Side-chain swaps in a minibinder against a ParB-like nuclease domain protein

The starting design is an 89-residue helical minibinder, modelled against a ParB-like nuclease domain-containing protein from Thermoactinomyces sp. DSM 45892.

Target sequence: MSTKSVVMIELDRIQIPYELAESKPREEKLERIRQHIQKSGELDEYIVVHQESLTLVDGYIRYLVARELGFTFVPVRWGNLREFGLYR

Starting binder sequence: MSKKELLKKRKKIKKMLKNVETQEDLDNIDFELEDIIENYKGFSKKTVDSLYLSLITGMQAVEIMDDEDGQKEYLKIYKRVFKEIFNLQ

Modelled complex:
Amino acid sequence: MSTKSVVMIELDRIQIPYELAESKPREEKLERIRQHIQKSGELDEYIVVHQESLTLVDGYIRYLVARELGFTFVPVRWGNLREFGLYR
Amino acid sequence: MSKKELLKKRKKIKKMLKNVETQEDLDNIDFELEDIIENYKGFSKKTVDSLYLSLITGMQAVEIMDDEDGQKEYLKIYKRVFKEIFNLQ
Repeated sequence: MSTKSVVMIELDRIQIPYELAESKPREEKLERIRQHIQKSGELDEYIVVHQESLTLVDGYIRYLVARELGFTFVPVRWGNLREFGLYR
Repeated sequence: MSKKELLKKRKKIKKMLKNVETQEDLDNIDFELEDIIENYKGFSKKTVDSLYLSLITGMQAVEIMDDEDGQKEYLKIYKRVFKEIFNLQ
């Protein structure tokens, strides 16, 4: 059974952890995503968020571009933290 | 994992952090940290989630930055999580 579902969440509710907030994403990655979203009017993929804390787990570049372009709501998938670790 | 086992891992990981030469060394540190986070009996679910979030989001931050300093940046994240774990003791 698939547990993947996409929900629209207010961008302002998503919590950004310190390490991501202090990161310096490559401009090439930002520009690629920006051009796609400006052309299509929507994000190309969902943002992965930890449901209990509303903390962003994956998709920070999409988050930044969405914020830059004035999106209010973004597509979100709830993520299992263990899917991103090496232990499992 | 008991408190005694945790302190043994502290010594092991401390040595590993001093001797990083390859990506495999970094991956082994990550594995040891995740093992502690998952299996130490003294952590609440909230603590486990908080530590895992710190580790995972730190690793993602390294992935989106310049590759030239990537291994150095992973080491910074692992040192931070190591300190978080053992400052709770």

Binder helix 2 lies against the target's C-terminal stretch, around Arg82, Leu86 and Tyr87. Helix 3 runs from the target's His50 and Leu81, past Leu20, to the loop carrying Pro25 and Arg26. Helix 4 adds a salt bridge from Arg80 to target Glu19.

Every structure and binding outcome here is a computed prediction, with no experimental measurement behind it. Each design applies one or two swaps to the template, meaning the best binder so far, which at first is the starting design.

1. F86Y changes binder Phe86, a helix 4 residue with no persistent contact with the target. Relative to the template, the swap gives a roughly equivalent binder in the prediction. Tyr86 finds no lasting partner either, so its added hydroxyl presumably has nothing to offer the interface. The template keeps Phe86.

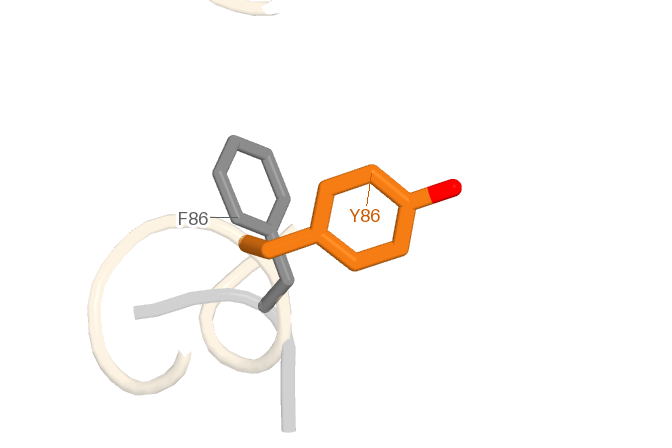
F86Y, with no target residue near enough to draw; close-ups show the old side chain in gray, the new one in orange and target residues in blue. Here and below, any dashes link polar atoms that lie close in one sampled model; the text counts only contacts that most of the models share.

2. D49W and Q60R both fall on helix 3. Asp49 rests against target His50 and Leu81, while Gln60 touches target Leu20 and hydrogen-bonds to Asp58. Once both are in the sequence, predicted affinity is much lower. The binder has no reliable modelled placement, so its new contacts cannot be read. A bulky indole at 49 or a long cation at 60 could disturb the seating of the helix, but this design cannot separate them. Neither is kept.

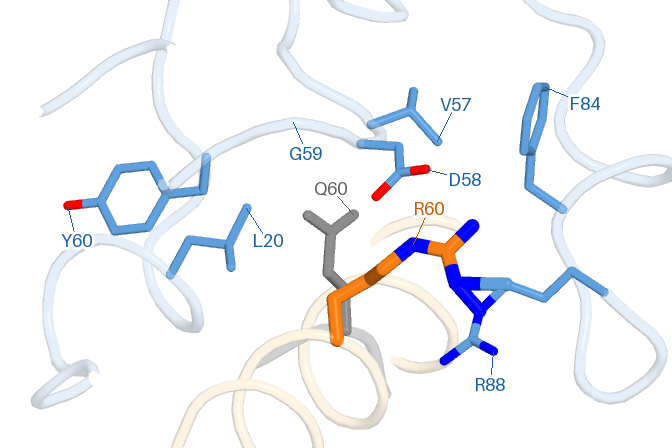
Q60R, with target residues including Leu20, Val57, Asp58 and Tyr60.

3. I64S alters the end of helix 3, where Ile64 nestles against target Ser23, Pro25 and Tyr60 and forms a backbone-to-backbone hydrogen bond with Arg26. What the swap produces is much weaker predicted binding. The model no longer settles on a position for the binder. Serine is small and polar, and probably cannot replace the hydrophobic contact that isoleucine makes with the proline and tyrosine rings. Ile64 stays.

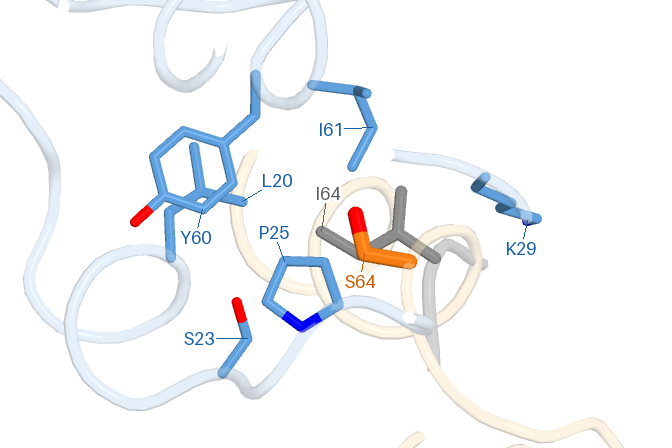
I64S, with target Ser23, Pro25, Tyr60 and Ile61 among the residues shown.

4. E34P is paired with Q60R. Glu34, in helix 2, lies against target Gly85 and Tyr87 and hydrogen-bonds to the backbone of Leu86 and Tyr87; Gln60 meets target Leu20 and Asp58. In this variant, the modelled association is weaker than in the template. Pro34 only grazes Leu86. Arg60 forms a salt bridge with Asp58 and binder Thr57 gains a hydrogen bond to target Glu19, but binder Asp30 and Asp49 lose touch with Leu86 and His50, respectively. Proline cannot reproduce the glutamate's hydrogen bonds and tends to distort helices, which makes it a plausible cause, although Arg60 may contribute. Both swaps are dropped.

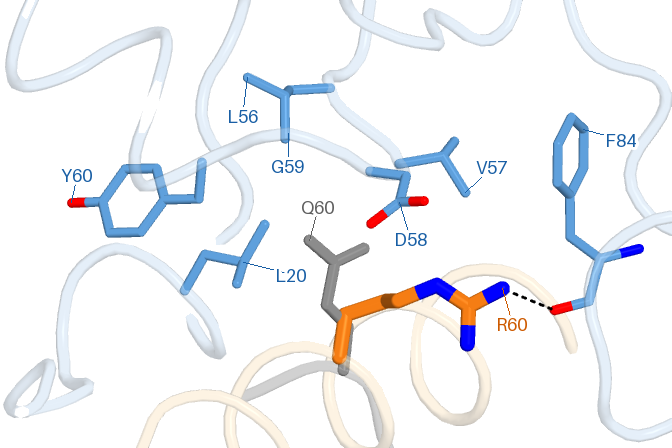
Q60R, shown with target Leu20, Val57, Asp58 and their neighbours.

5. F31K and R80K place lysines on helices 2 and 4. Phe31 leans on target Tyr87, and Arg80 touches target Tyr18 and pairs with Glu19. Assuming the binder acquires both, the complex is expected to be about as stable as before. Lys31 still reaches Tyr87, and Lys80 keeps the salt bridge while giving up Tyr18. Binder Gln60 gains a hydrogen bond to the backbone of target Tyr60. The lysines seem to preserve enough of the old interactions in this setting, though opposing effects could also cancel. The template is unchanged.

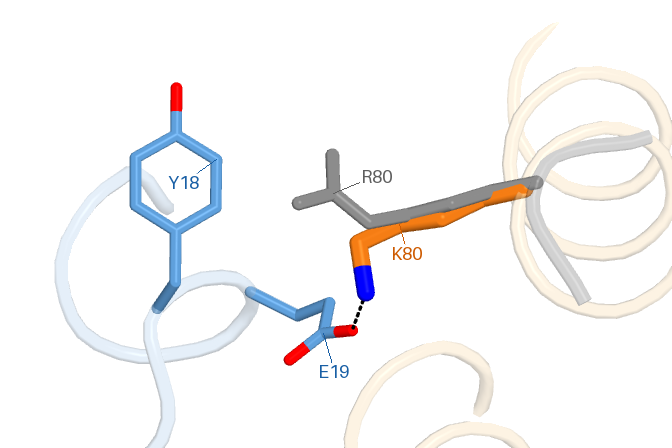
R80K beside target Tyr18 and Glu19.

6. E38Q removes a charge from helix 2, where Glu38 contacts target Arg82 and Tyr87 and forms a salt bridge with the arginine. Relative to the template, this makes a predicted binder of about equal strength. Gln38 loses the salt bridge but stays against both residues. The ion pair therefore appears to add little, provided a side chain of similar length remains. Glu38 is retained.

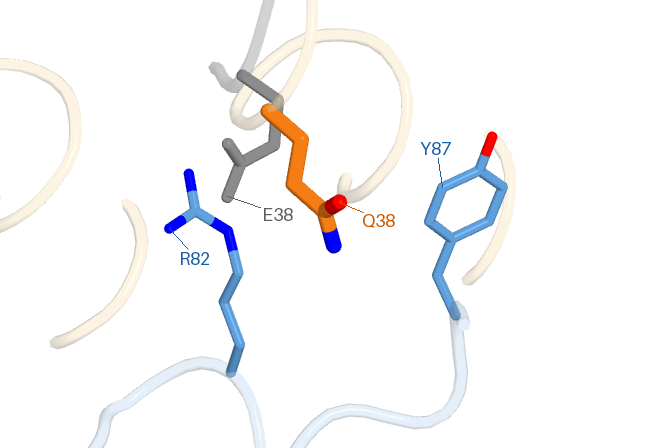
E38Q beside target Arg82 and Tyr87.

7. I64F puts an aromatic ring in place of the isoleucine that meets target Ser23, Pro25 and Tyr60 and bonds through its backbone to Arg26. With this swap in the sequence, computed affinity is lower. Phe64 touches Pro25, Tyr60 and Ile61, but the backbone hydrogen bond is gone, and binder Met65 comes away from target Ser23. Hydrophobic character alone does not seem sufficient here: the ring probably fits this site less well than a compact, branched side chain. The swap is set aside.

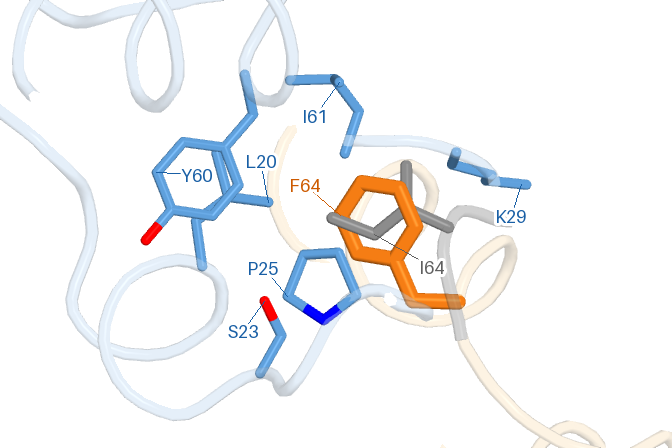
I64F, with target residues including Ser23, Pro25, Tyr60 and Ile61.

8. A61Y and R80H change two residues that share target Glu19. Ala61, in helix 3, touches Glu19 and Leu20, while Arg80 contacts Tyr18 and forms the salt bridge to Glu19. Together they produce weaker binding in the model. Tyr61 lies against Glu19 and Ser23 and no longer meets Leu20, and His80 makes no sustained contact. Binder Thr57 picks up Glu19. Histidine is shorter than arginine and mostly uncharged, and tyrosine may be too large to sit against Leu20, so either could account for the decline. Neither goes forward.

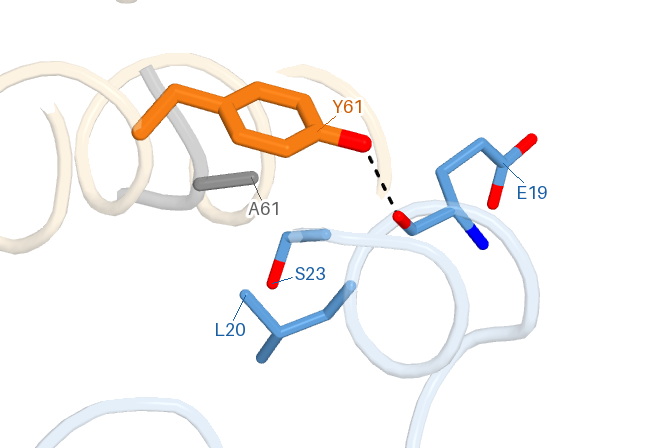
A61Y with target Glu19, Leu20 and Ser23.

9. D27N turns an acid into an amide in helix 2, where Asp27 rests against target Leu86. In the D27N variant, the predicted interaction is about as strong as in the template. Asn27 makes only a glancing contact with Leu86. A leucine offers no partner for a charge, which may explain why neutralizing this residue matters so little. The template keeps Asp27.

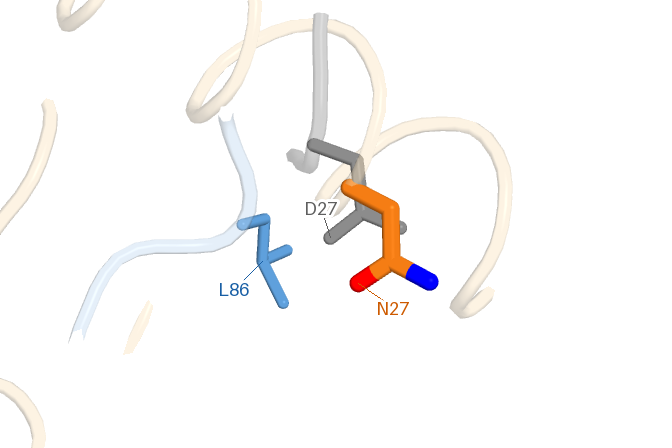
D27N next to target Leu86.

10. I64W introduces tryptophan where Ile64 contacts target Ser23, Pro25 and Tyr60 and shares a backbone hydrogen bond with Arg26. If the binder acquires it, the complex is predicted to be far less stable. No dependable arrangement of the two chains emerges, so there are no contacts to inspect. Taken with serine and phenylalanine, the result suggests a site with narrow requirements for size and shape, which the indole probably exceeds. Ile64 remains.

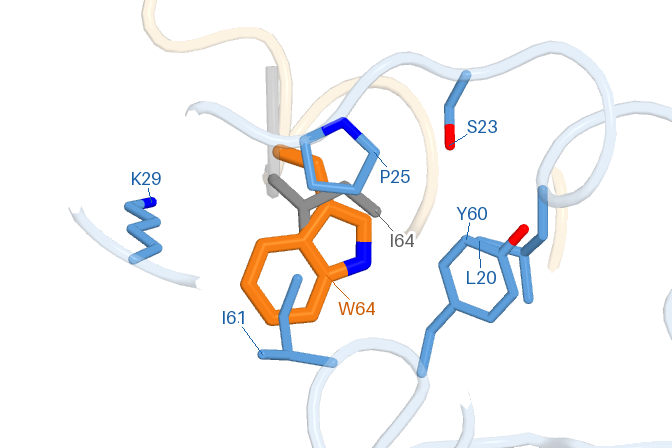
I64W, with target Leu20, Pro25, Tyr60 and Ile61 among the residues shown.

11. D35H and L53Y affect helices 2 and 3. Asp35 touches and hydrogen-bonds to target Tyr87, while Leu53 sits among target His50, Thr55 and Leu81. Relative to the template, the pair makes a much poorer predicted binder. The model cannot place it on the target with any certainty. Tyrosine may crowd the space that suits leucine, and histidine may disturb the contact with Tyr87, but their shares are unknown. Both are discarded.

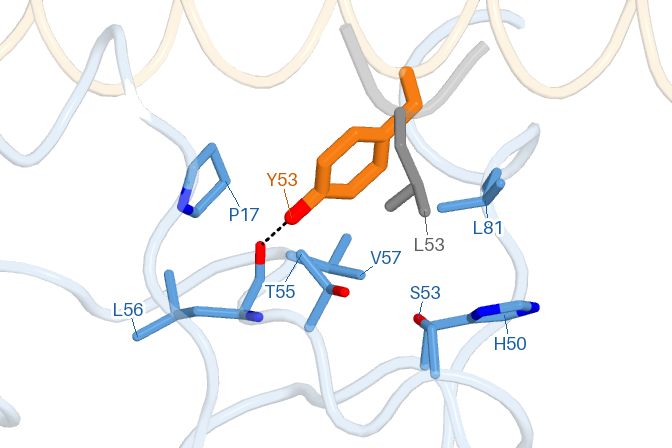
L53Y, with target residues including His50, Thr55, Val57 and Leu81.

12. A61V enlarges the helix 3 alanine that touches target Glu19 and Leu20. Once it is in the sequence, predicted affinity is much higher. Val61 rests on Leu20 and leaves Glu19. New contacts also appear further away: binder Glu34 with target Leu86, binder Ile56 with target Val57, and binder Met59 with target Gly85. A small branched hydrophobe probably complements Leu20 better than a methyl group does, without the bulk of tyrosine, and may help seat the whole helix. This design becomes the template.

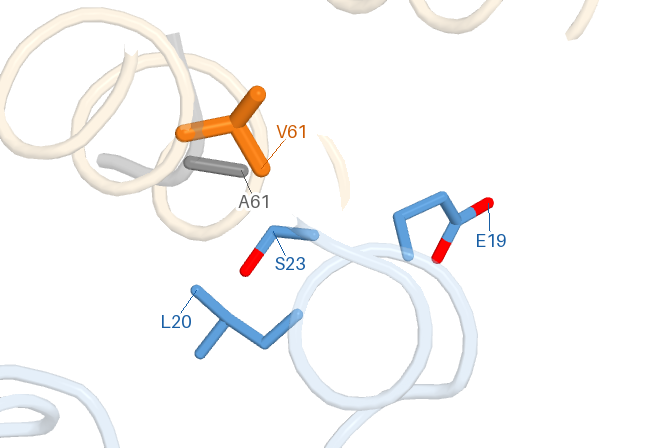
A61V with target Glu19, Leu20 and Ser23.

13. F31K is applied alone to the Val61 template, replacing the phenylalanine that lies against target Tyr87. What it produces is weaker computed binding. Lys31 scarcely reaches Tyr87, binder Asn39 loses its hydrogen bond to that tyrosine, and binder Met59 parts from target Gly85. In design 5, with Ala61 and Lys80, the same lysine holds its contact and the pair is neutral. Lysine thus seems a less dependable partner here than a hydrophobic residue, with a cost that varies with the rest of the sequence. It is not adopted.

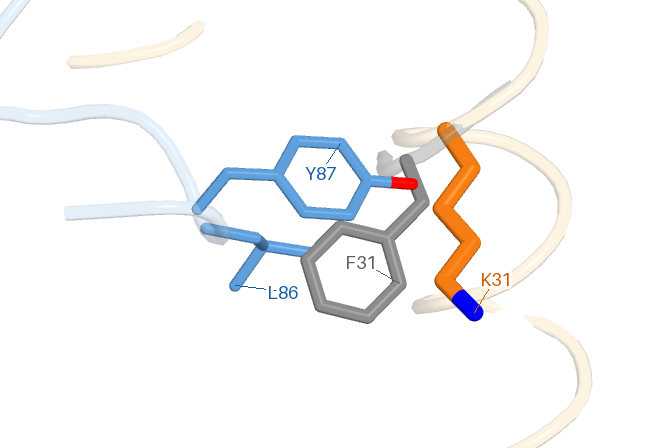
F31K beside target Leu86 and Tyr87.

14. I56F and I64Y replace two helix 3 isoleucines with aromatics. In the current template, Ile56 contacts target Val57, Leu81 and Phe84, and Ile64 contacts target Pro25, Tyr60 and Ile61 while bonding to the Arg26 backbone. In this variant, the predicted association is much weaker than in the template. Yet both new residues keep those contacts, and Phe56 adds Gly85. Binder Asp49 gains a hydrogen bond to target His50, binder Gln60 shifts from target Val57 to Asp58 and the Gly59 backbone, and binder Met59 loses Gly85. These contacts do not explain so large a drop. The other aromatics at 64 cast suspicion on Tyr64, but Phe56 is not cleared. Both isoleucines stay.

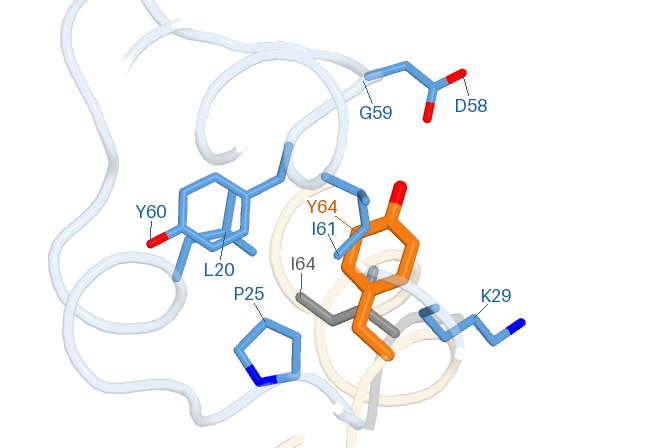
I64Y, with target residues including Pro25, Lys29, Tyr60 and Ile61.

15. F31I and D35E sit one turn apart on helix 2. Both original residues touch target Tyr87, and Asp35 also hydrogen-bonds to it. Assuming the binder acquires the pair, the modelled complex is more stable. Ile31 contacts Leu86 instead, while Glu35 lies against Tyr87 without the hydrogen bond. An aliphatic side chain may suit the leucine, and the longer glutamate may cover the tyrosine better, but neither swap is isolated. Both join Val61 in the new template.

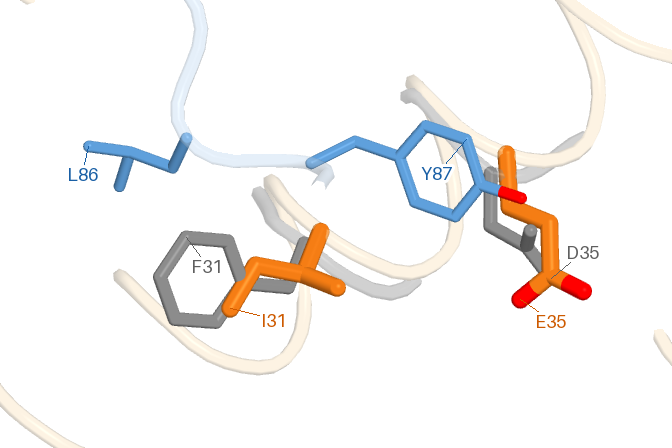
F31I and D35E with target Leu86 and Tyr87.

16. E34Q and E38D alter two helix 2 glutamates. Glu34 lies along target Gly85, Leu86 and Tyr87, hydrogen-bonding to the backbone of the latter two, and Glu38 touches target Tyr87 and pairs with Arg82. Relative to the template, the swaps make a poorer binder in the prediction. Gln34 retains only a contact with Leu86, and the shorter Asp38 just brushes Arg82. Binder Asp27 and Ile31 lose Leu86, and binder Glu35 loses Tyr87. A carboxylate is well suited to accepting hydrogen bonds from consecutive backbone NH groups, so its removal may loosen this whole stretch, though lost reach at 38 could also matter. The template stands.

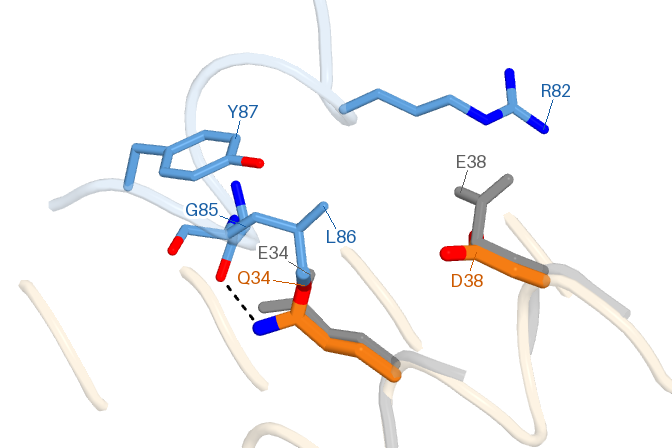
E34Q and E38D with target Arg82, Gly85, Leu86 and Tyr87.

17. I29V accompanies E34Q on helix 2. Ile29 has no regular target contact, whereas Glu34 holds the backbone of target Leu86 and Tyr87. With both swaps present, expected affinity is much lower. Val29 also stays clear of the target. Gln34 touches Leu86 and hydrogen-bonds to the Gly85 and Leu86 backbone, but no longer engages Tyr87. As in design 16, binder residues 27, 31 and 35 lose their contacts with Leu86 or Tyr87. That shared pattern points toward E34Q, although Val29 might affect the binder's own packing. Neither swap is kept.

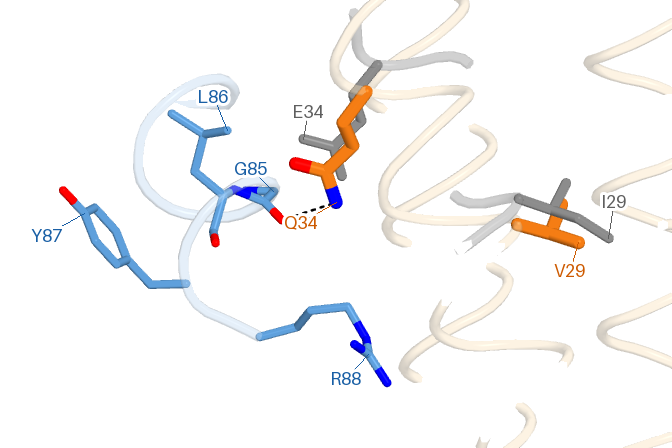
E34Q and I29V, with target Gly85, Leu86, Tyr87 and Arg88.

18. D49K is combined with M65A. Asp49 touches target His50 and Leu81 and sits near the like-charged Glu52; Met65, in the loop after helix 3, contacts target Ser23. What the pair produces is much weaker predicted binding. Lys49 forms a salt bridge with Glu52 and keeps Leu81 but loses His50, while Ala65 only skims target Lys24 and Arg26. Binder Met59 and Val61 gain target Arg88 and Ser23, respectively, but binder Asp27 and Ile31 leave Leu86, and Glu34 leaves Gly85. The binder may be shifting in a way the new ion pair cannot offset, and either swap could be responsible. Both are dropped.

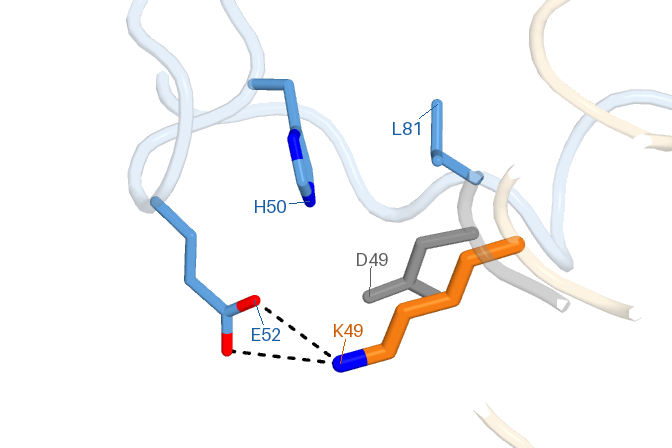
D49K with target His50, Glu52 and Leu81.

The best design overall is design 15, carrying A61V, F31I and D35E. It is predicted to bind much more strongly than the starting design, and its interface is modelled with confidence.

Final binder sequence: MSKKELLKKRKKIKKMLKNVETQEDLDNIDIELEEIIENYKGFSKKTVDSLYLSLITGMQVVEIMDDEDGQKEYLKIYKRVFKEIFNLQ

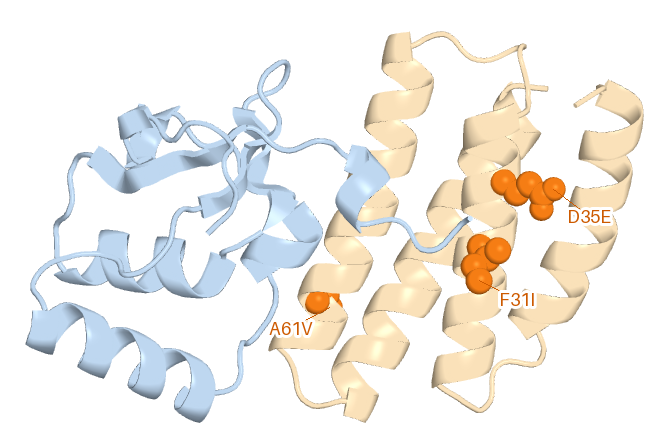
The whole final complex, with the target in pale blue, the binder in pale orange and the side chains that differ from the start as orange spheres.

For this target, the predictions favor compact aliphatic side chains along binder helix 3. The clearest cases are valine at 61, against target Leu20, and isoleucine at 64, against target Pro25, Tyr60 and Ile61, with its backbone bonded to Arg26. Leu53 and Ile56 cover the patch around target Leu81 and look worth keeping, as do Asp49, Gln60 and Met65, although all five are changed only in pairs.

On helix 2, the predictions favor glutamate at 34 to hold the backbone of target Leu86 and Tyr87, flanked by the combination of Ile31 and Glu35. Position 38 accepts glutamate or glutamine against target Arg82, and a long cation at 80 maintains the salt bridge to target Glu19. Conservative swaps at binder positions 27 and 86 make little difference.

The predictions argue against serine or aromatics at 64, and against lysine at 31 in the Val61 background. With less certainty, because the evidence comes from paired swaps, they also disfavor replacing Glu34 or putting bulky rings at 49, 53, 56 or 61. An added salt bridge does not by itself improve predicted binding, and the modelled gains come from modest changes in hydrophobic shape and side-chain length.